The binder lay across a broad face of Rpo4, a subunit of an archaeal DNA-directed RNA polymerase. This surface took in an extended, arginine-bearing loop near the N-terminus and the exposed sides of several helices. The 93-residue minibinder covered it with a four-stranded sheet and two helices.

Target sequence: MEEVKGSRRPISLPEAKEILDRVWSTREEEDLEITQRSIRDYVRRFSKINADKARKLVKFLVEEVGISEKHAIQLVNIVPLTRDEIRVFLFKDYPLLTGEKYDEILRALKAAIEAS

Starting binder: SSEEELEREALLFMEELEKRGFRVTAERERDPDMSFFIINVYDDDGELIGRFFFILLRVDGEEYYVPFFIAKSKEVMELGNEIMDLVDEELAQ

This is the structural model for those sequences.
């Protein structure tokens, strides 16, 4: 019964996994449509860190590193583990990010995946 | 509405891929818990090289947007991200 005016909330893939696991936990496999099953399976397969770590990592990236929520979510979904891979997502919009910031991002991504 | 935004976003994404010469197909379904578009991208040999999911989850009176890409290669992932930036810029005006 809540109405969200004018926008939808973006979330990461691990958060989507948490929601789908909860909402569909009482359904039998046969009760899901083929496409629903496919999406659930993809979300489970490609979610690389747990939802709690994903939420904290997005917050860290936005608040401490200073990148947009969109880019933070991309990083959390993909979990790139090298500077070059991280640059793919950030270089165009953040050309002045320092090597120290890239190292900080890389350490956070590695810690999140290892703790999962 | 959030569903109309999702549809517009997905269609612009598909249009840009077609403009760049990619063969694409689209899937669209609606369920009480979720609405989604899936854009499938193929190479010249007809092989699937990427699937781009535009998902709106409806849970407990909240709506959540979940952009999710599956790419066969780093280059296809970069393509998807580039196109999303263009689509987001177009929708933000």
């Amino acid at each position: 019964m809540e109405e969200v005016k004018g926008s939808r909330r973006p979330i990461s893939l691990p958060e989507a996994k948490e929601i789908l696991d909860r909402v569909w936990s009482t359904r039998e496999e046969e009760d899901l449509e083929i496409t629903q099953r496919s999406i659930r399976d993809y979300v489970r397969r490609f979610s690389k860190i747990n939802a709690d770590k994903a939420r904290k990592l997005v917050k860290f990236l936005v608040e401490e590193v200073g990148i947009s929520e969109k880019h933070a979510i991309q990083l959390v979904n993909i979990v790139p583990l090298t500077r070059d891979e991280i640059r793919v997502f950030l270089f165009k919009d953040y050309p002045l990010l320092t090597g120290e910031k890239y190292d900080e991002i890389l350490r956070a991504l590695k810690a999140a995946i290892e703790a999962s | 509405s959030s569903e109309e935004e999702l549809e517009r976003e997905a269609l612009l994404f598909m249009e840009e891929l077609e403009k760049r010469g990619f063969r694409v197909t689209a899937e669209r379904e609606r369920d009480p818990d979720m609405s989604f578009f899936i854009i499938n991208v193929y190479d010249d040999d007809g092989e699937l090289i990427g699937r781009f999911f535009f998902i709106l989850l409806r849970v407990d009176g909240e709506e959540y947007y979940v952009p999710f890409f599956i790419a066969k290669s780093k280059e296809v992932m970069e393509l998807g991200n580039e196109i999303m930036d263009l689509v987001d810029e177009e929708l933000a005006q």

All structures and binding outcomes here were predictions from a computational model, not experimental observations. Each step altered the binder and was compared with the baseline, the best design up to then.

## Step 1: Changes across the sheet

E29L, R51K, I55R and V66A together were far inferior by the score. The model found no reliable placement for the binder, so the new contacts could not be read. V66 had rested against target I11 and A16, while E29 and R51 had hydrogen-bonded to target T35 and Y42. Shrinking the valine, or putting a charge near target I39 at position 55, may have hurt, but neither was tested alone.

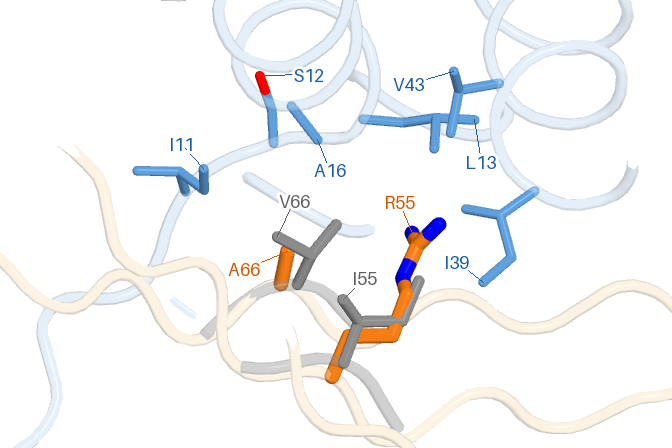
V66A and I55R near target I11, A16 and I39, with old side chains gray, new ones orange and target residues blue. These views use one predicted model apiece and draw its polar contacts as dashes; the discussion ignores those that don't recur across predictions.

## Step 2: Position 74

K74R, in the second helix, left the score about level. The lysine had only grazed target E85 and V88, whereas the arginine lay against V88. Exchanging one long cation for another at this margin brought no predicted benefit, and the start remained the baseline.

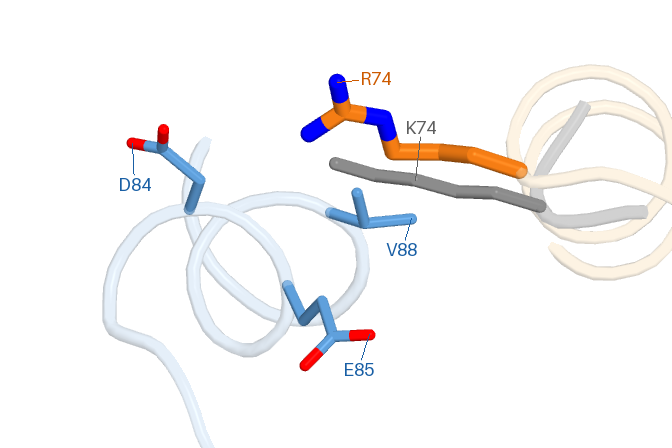
K74R beside target D84, E85 and V88.

## Step 3: Positions 9, 62 and 70

The combination of E9M, E62F and I70E also scored much like the baseline and was not kept. M9 gave up a salt bridge to target R8, and position 62 had no lasting contact either way. E70 still touched target F46 but no longer Y42. Those losses were either tolerable or offset by gains elsewhere, such as V66 reaching target L13.

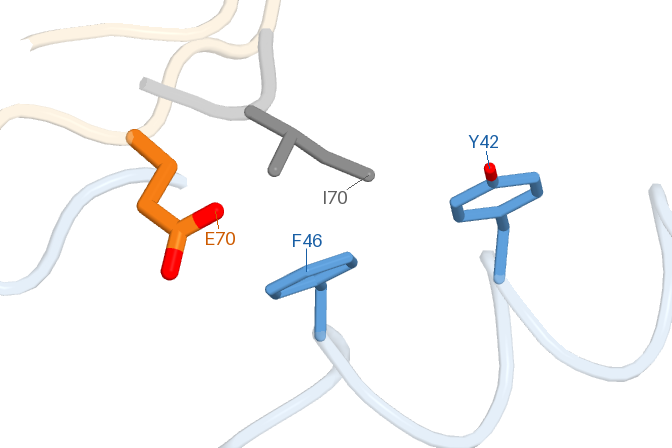
I70E next to target Y42 and F46.

## Step 4: Helix 1 and strands 3 and 4

By the score, E9M, L57F, Y65I and F68I made a far inferior design. No dependable complex emerged. Previously L57 had met target A16, Y65 had covered target R8 and P10, and F68 had sat against target L13 and Y42. Since E9M had been tolerated in step 3, reshaping those three packing residues was the likelier cause.

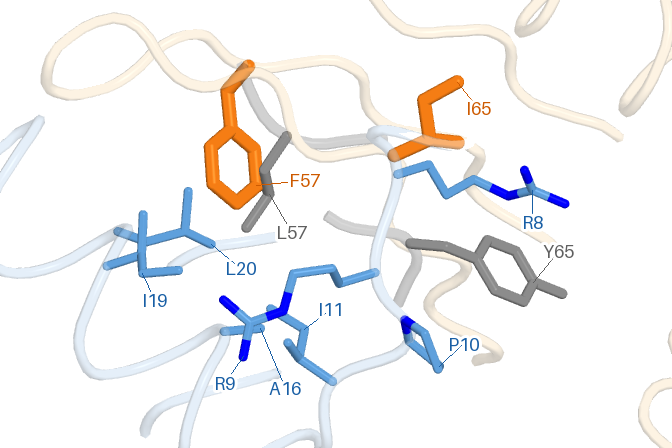
Y65I and L57F with target R8 to I11, A16, I19 and L20.

## Step 5: Three aromatic residues

F53Q, Y65E and F68L proved inferior by the score. Q53 lost the ring's contacts with target I39 and Y42, and nearby R51 also let go of Y42. E65 kept its backbone hydrogen bonds and added a salt bridge to target R8, while L68 retained the old partners. I suspected the polar glutamine, which was poorly suited to covering a hydrophobic patch.

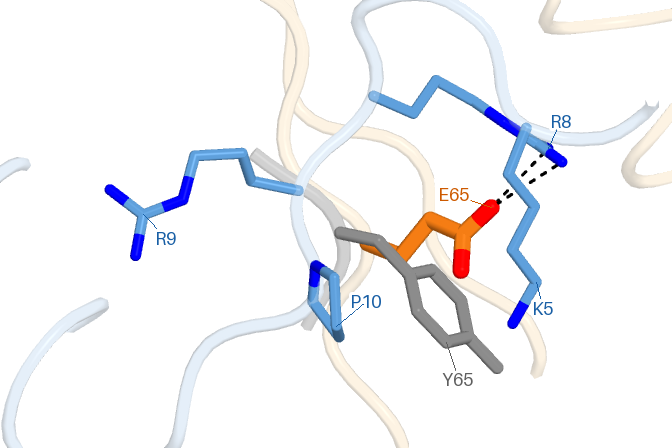
Y65E with target K5, R8, R9 and P10.

## Step 6: Position 65

Y65D alone made no real difference to the score and was set aside. The aspartate traded contact with target P10 for a salt bridge to R8, preserving the backbone hydrogen bonds to target R9 and I11. The ring was therefore dispensable here, which pointed further toward the other two changes in step 5.

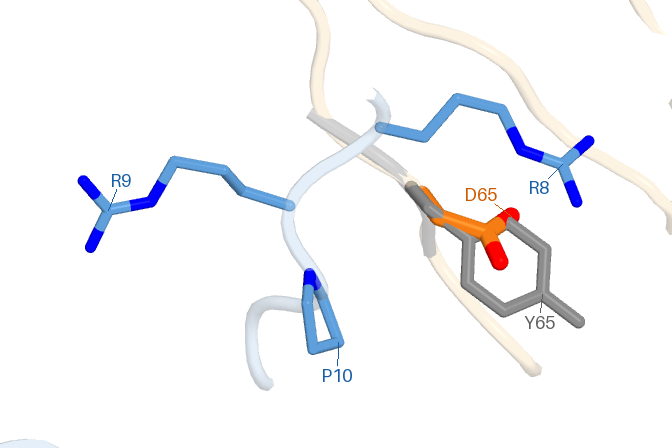
Y65D beside target R8, R9 and P10.

## Step 7: Positions 33, 36 and 64

D33E, F36Y and Y64F were superior by the score, and all three entered the baseline. The longer E33 kept the salt bridge to target R27. Y36 still lay on target T35 and I39, and its hydroxyl added a hydrogen bond to T35. F64 covered target R9, I11 and I19 as before, perhaps suiting that largely nonpolar site better without a hydroxyl. The credit could not be divided.

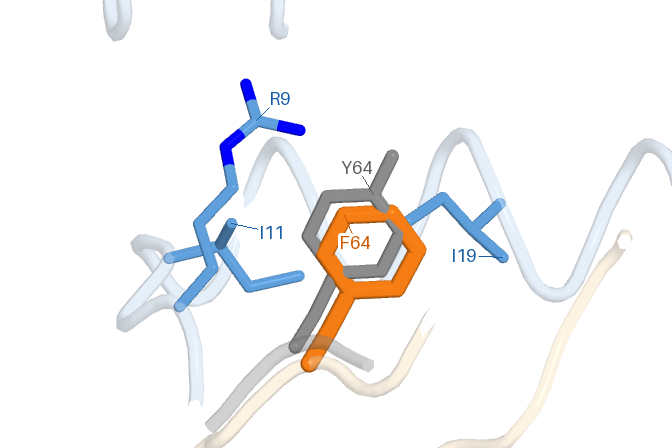
Y64F against target R9, I11 and I19.

## Step 8: Positions 31, 65 and 88

With D31N, Y65P and D88E, the design was far inferior by the score. N31 made only glancing contacts, and E88 kept the salt bridge to target K70. P65 lost the backbone hydrogen bond to target R9, as expected of a residue with no amide hydrogen to donate. Weakened pairing between strand 4 and the target loop was the most plausible explanation.

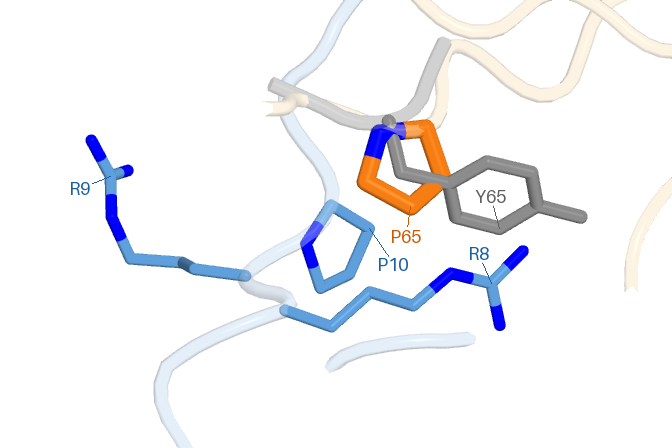
Y65P alongside target R8, R9 and P10.

## Step 9: Position 63

The single change E63V was superior by the score and was carried forward. In the baseline, the glutamate had hardly engaged target R9. Valine lay against target R8 and restored a backbone hydrogen bond to R9 seen in the starting design. Its β-branched side chain favors an extended backbone, so it probably steadied the pairing with the loop.

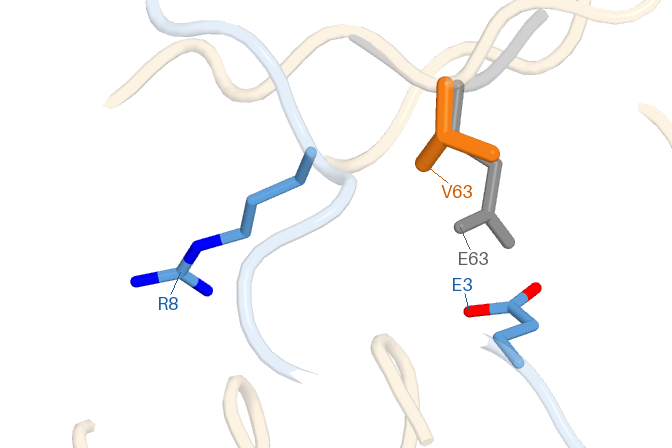
E63V near target E3 and R8.

## Step 10: Four aromatic substitutions

Introducing E9Y, V59Y, V63Y and I70F gave a result far inferior by the score. Y59 and Y63 kept the valines' partners, and F70 touched target F46 but not Y42. Y9 lost its salt bridge to target R8, and binder D60 lost one to target R22. The rings found no new partners and may have crowded the interface.

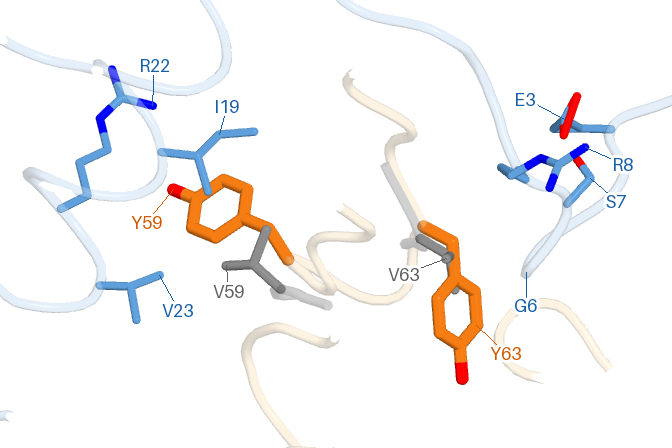
V63Y and V59Y with target R8, I19, R22 and V23.

## Step 11: Positions 29, 56 and 64

E29R, L56A and F64Y came out far inferior by the score. R29 escaped a like-charge approach to target E33 and settled on target T35, while Y64 kept the phenylalanine's partners. Alanine was too short to reach target R8 as L56 had, and V63 also lost contact with it. Uncovering the arginine's aliphatic stem may have been costly, though the restored hydroxyl at 64 could have contributed.

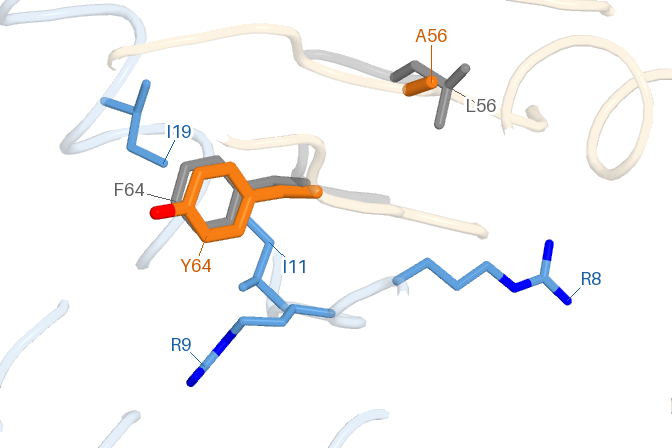
F64Y and L56A near target R8, R9, I11 and I19.

## Step 12: Positions 29, 51, 59 and 77

The score ranked E29Q, R51Q, V59P and M77L as far inferior. Both glutamines made hydrogen bonds, Q29 to target E33 and Q51 to target Y42. However, P59 no longer reached target V23, and L77 lost target I78 while keeping F89. Thinner hydrophobic coverage, and perhaps distortion of strand 3 by proline, could account for the drop.

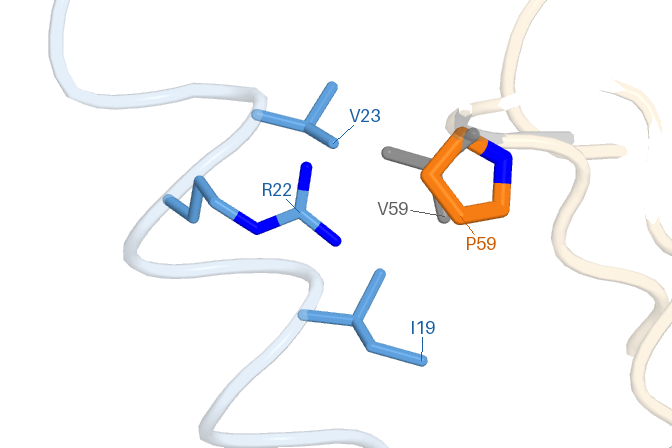
V59P beside target I19, R22 and V23.

## Step 13: Positions 5, 34 and 36

E5R, M34K and Y36F yielded a design inferior by the score. R5 replaced a salt bridge to target R8 with a like-charge pairing. K34 kept target W24 and Q36 but lost the methionine's contacts with L20 and I39, and binder E33 parted from target R27. F36 had the same partners as the tyrosine, so the two new positive charges seemed the likelier problem.

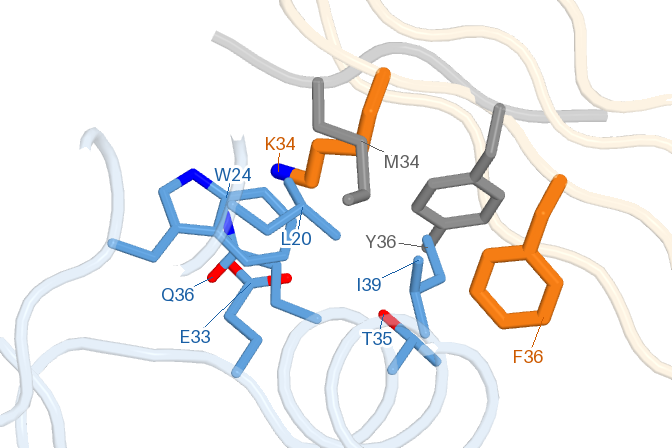
Y36F and M34K among target L20, W24, T35, Q36 and I39.

## Step 14: Positions 53, 57, 69 and 81

Combining F53Y, L57M, F69Y and N81H was far inferior by the score. Y53 stayed on target I39 and Y42, M57 shifted from target A16 toward I19, and Y69 made little contact. H81 even gained a hydrogen bond to target Q74. Elsewhere, binder R51 and E62 lost their polar links to target Y42 and R9, but the contacts did not clearly explain so large a fall.

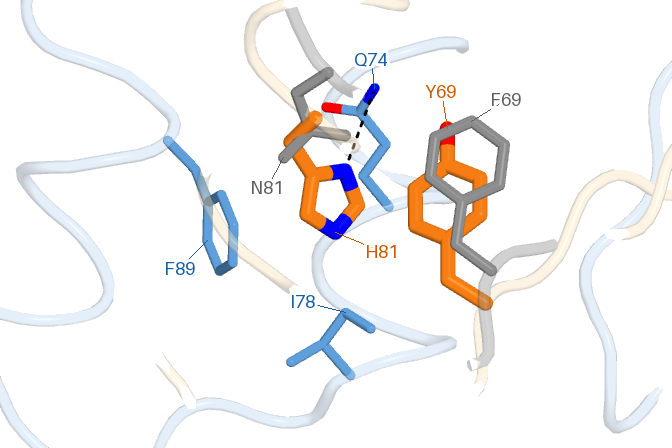
N81H and F69Y near target Q74, I78 and F89.

## Step 15: Positions 9, 33 and 69

E9D, E33H and F69L likewise proved far inferior by the score. D9 preserved the salt bridge to target R8, and position 69 remained only marginally in touch with target I78. H33, lacking the negative charge, lost target R27 and found no other partner. That was the clearest local loss, although binder M34, I38 and M77 also shed contacts.

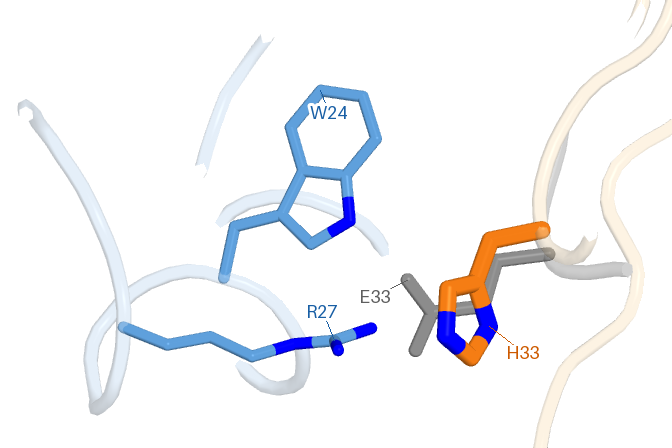
E33H by target W24 and R27.

## Step 16: Positions 2, 66, 67 and 78

S2A, V66T, P67K and E78R were superior by the score and together formed the next baseline. Threonine, close to valine in shape, lay against target I11 and L13 while adding hydrogen bonds to the I11 backbone and to target N77. K67 made a backbone hydrogen bond to N77, which the proline had only brushed in the baseline. A2 lost hydrogen bonds to target E3, and R78 drew away from target V88. The polar network around 66 and 67 was the likeliest source of the gain, though it was not isolated.

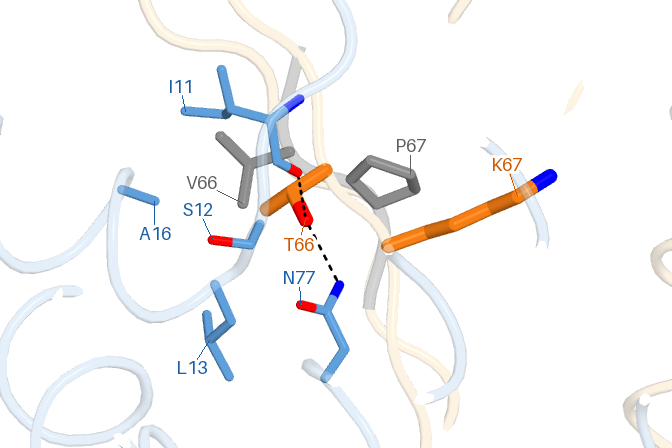
V66T and P67K with target I11, S12, L13, A16 and N77.

## Step 17: Position 70

On its own, I70L was far inferior by the score. Both isomers touched target F46, but binder I38 and I55 lost target Y42 and I39, and E33 lost its hydrogen bond to target W24. The different branching may have shifted the sheet. Since glutamate had been tolerated here in an earlier background, this did not establish a need for isoleucine.

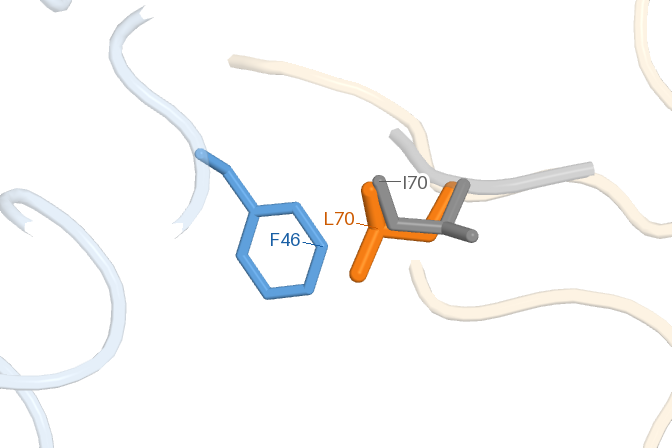
I70L against target F46.

## Step 18: Positions 5, 62, 68 and 91

E5L, E62R, F68L and L91G produced a design far inferior by the score. L5 touched target R8 without a salt bridge, and R62 turned attraction to target R9 into likely repulsion. L68 kept target L13 but exchanged F46 and N77 for Y42. G91 removed only a faint contact, though glycine can destabilize a helix. Any of these could have contributed.

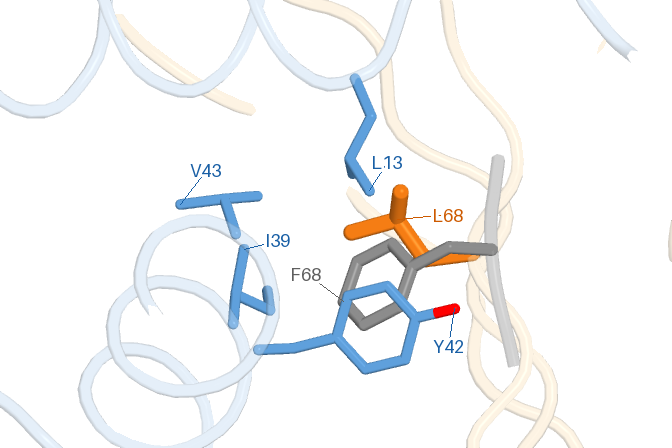
F68L with target L13, I39, Y42 and V43, the old binder laid onto the new pose.

## The resulting design

The best design came from step 16 and carried S2A, D33E, F36Y, E63V, Y64F, V66T, P67K and E78R. It was far superior to the start by the score, with a confidently predicted interface.

Final binder: SAEEELEREALLFMEELEKRGFRVTAERERDPEMSYFIINVYDDDGELIGRFFFILLRVDGEVFYTKFFIAKSKEVMRLGNEIMDLVDEELAQ

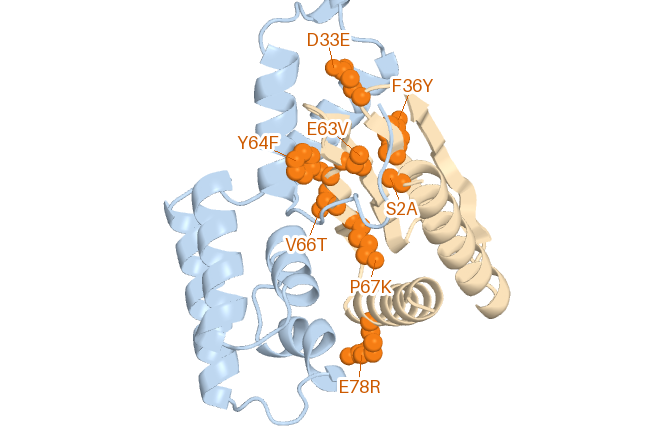
The whole final complex, with the target pale blue, the binder pale orange and side chains that differ from the start as orange spheres.

## What this target wanted

The predictions favored, above all, a binder strand paired with the target loop from R8 to I11. That meant valine at 63, the one improvement isolated, and an intact backbone amide at 65, where tyrosine or aspartate served. Phenylalanine at 64, threonine at 66 and lysine at 67 belonged to improving sets, the last two reaching target N77.

They also favored hydrophobic cover on the helices: binder L57 and V59 over target A16 to V23, M34 and Y36 around target W24 and I39, F53, F68 and I70 around target Y42 and F46, and M77 on target F89. At the rim, acidic binder residues at 5, 33, 62 and 85 or 88 complemented target R8, R27, R9 and K70.

The changes to avoid, judged mostly from combinations, were proline at 59 or 65, positive charge facing the target's arginines, and smaller or polar replacements at 34, 53, 56 and 68. Even leucine for isoleucine at 70 was strongly disfavored, so chemical similarity alone did not preserve predicted binding.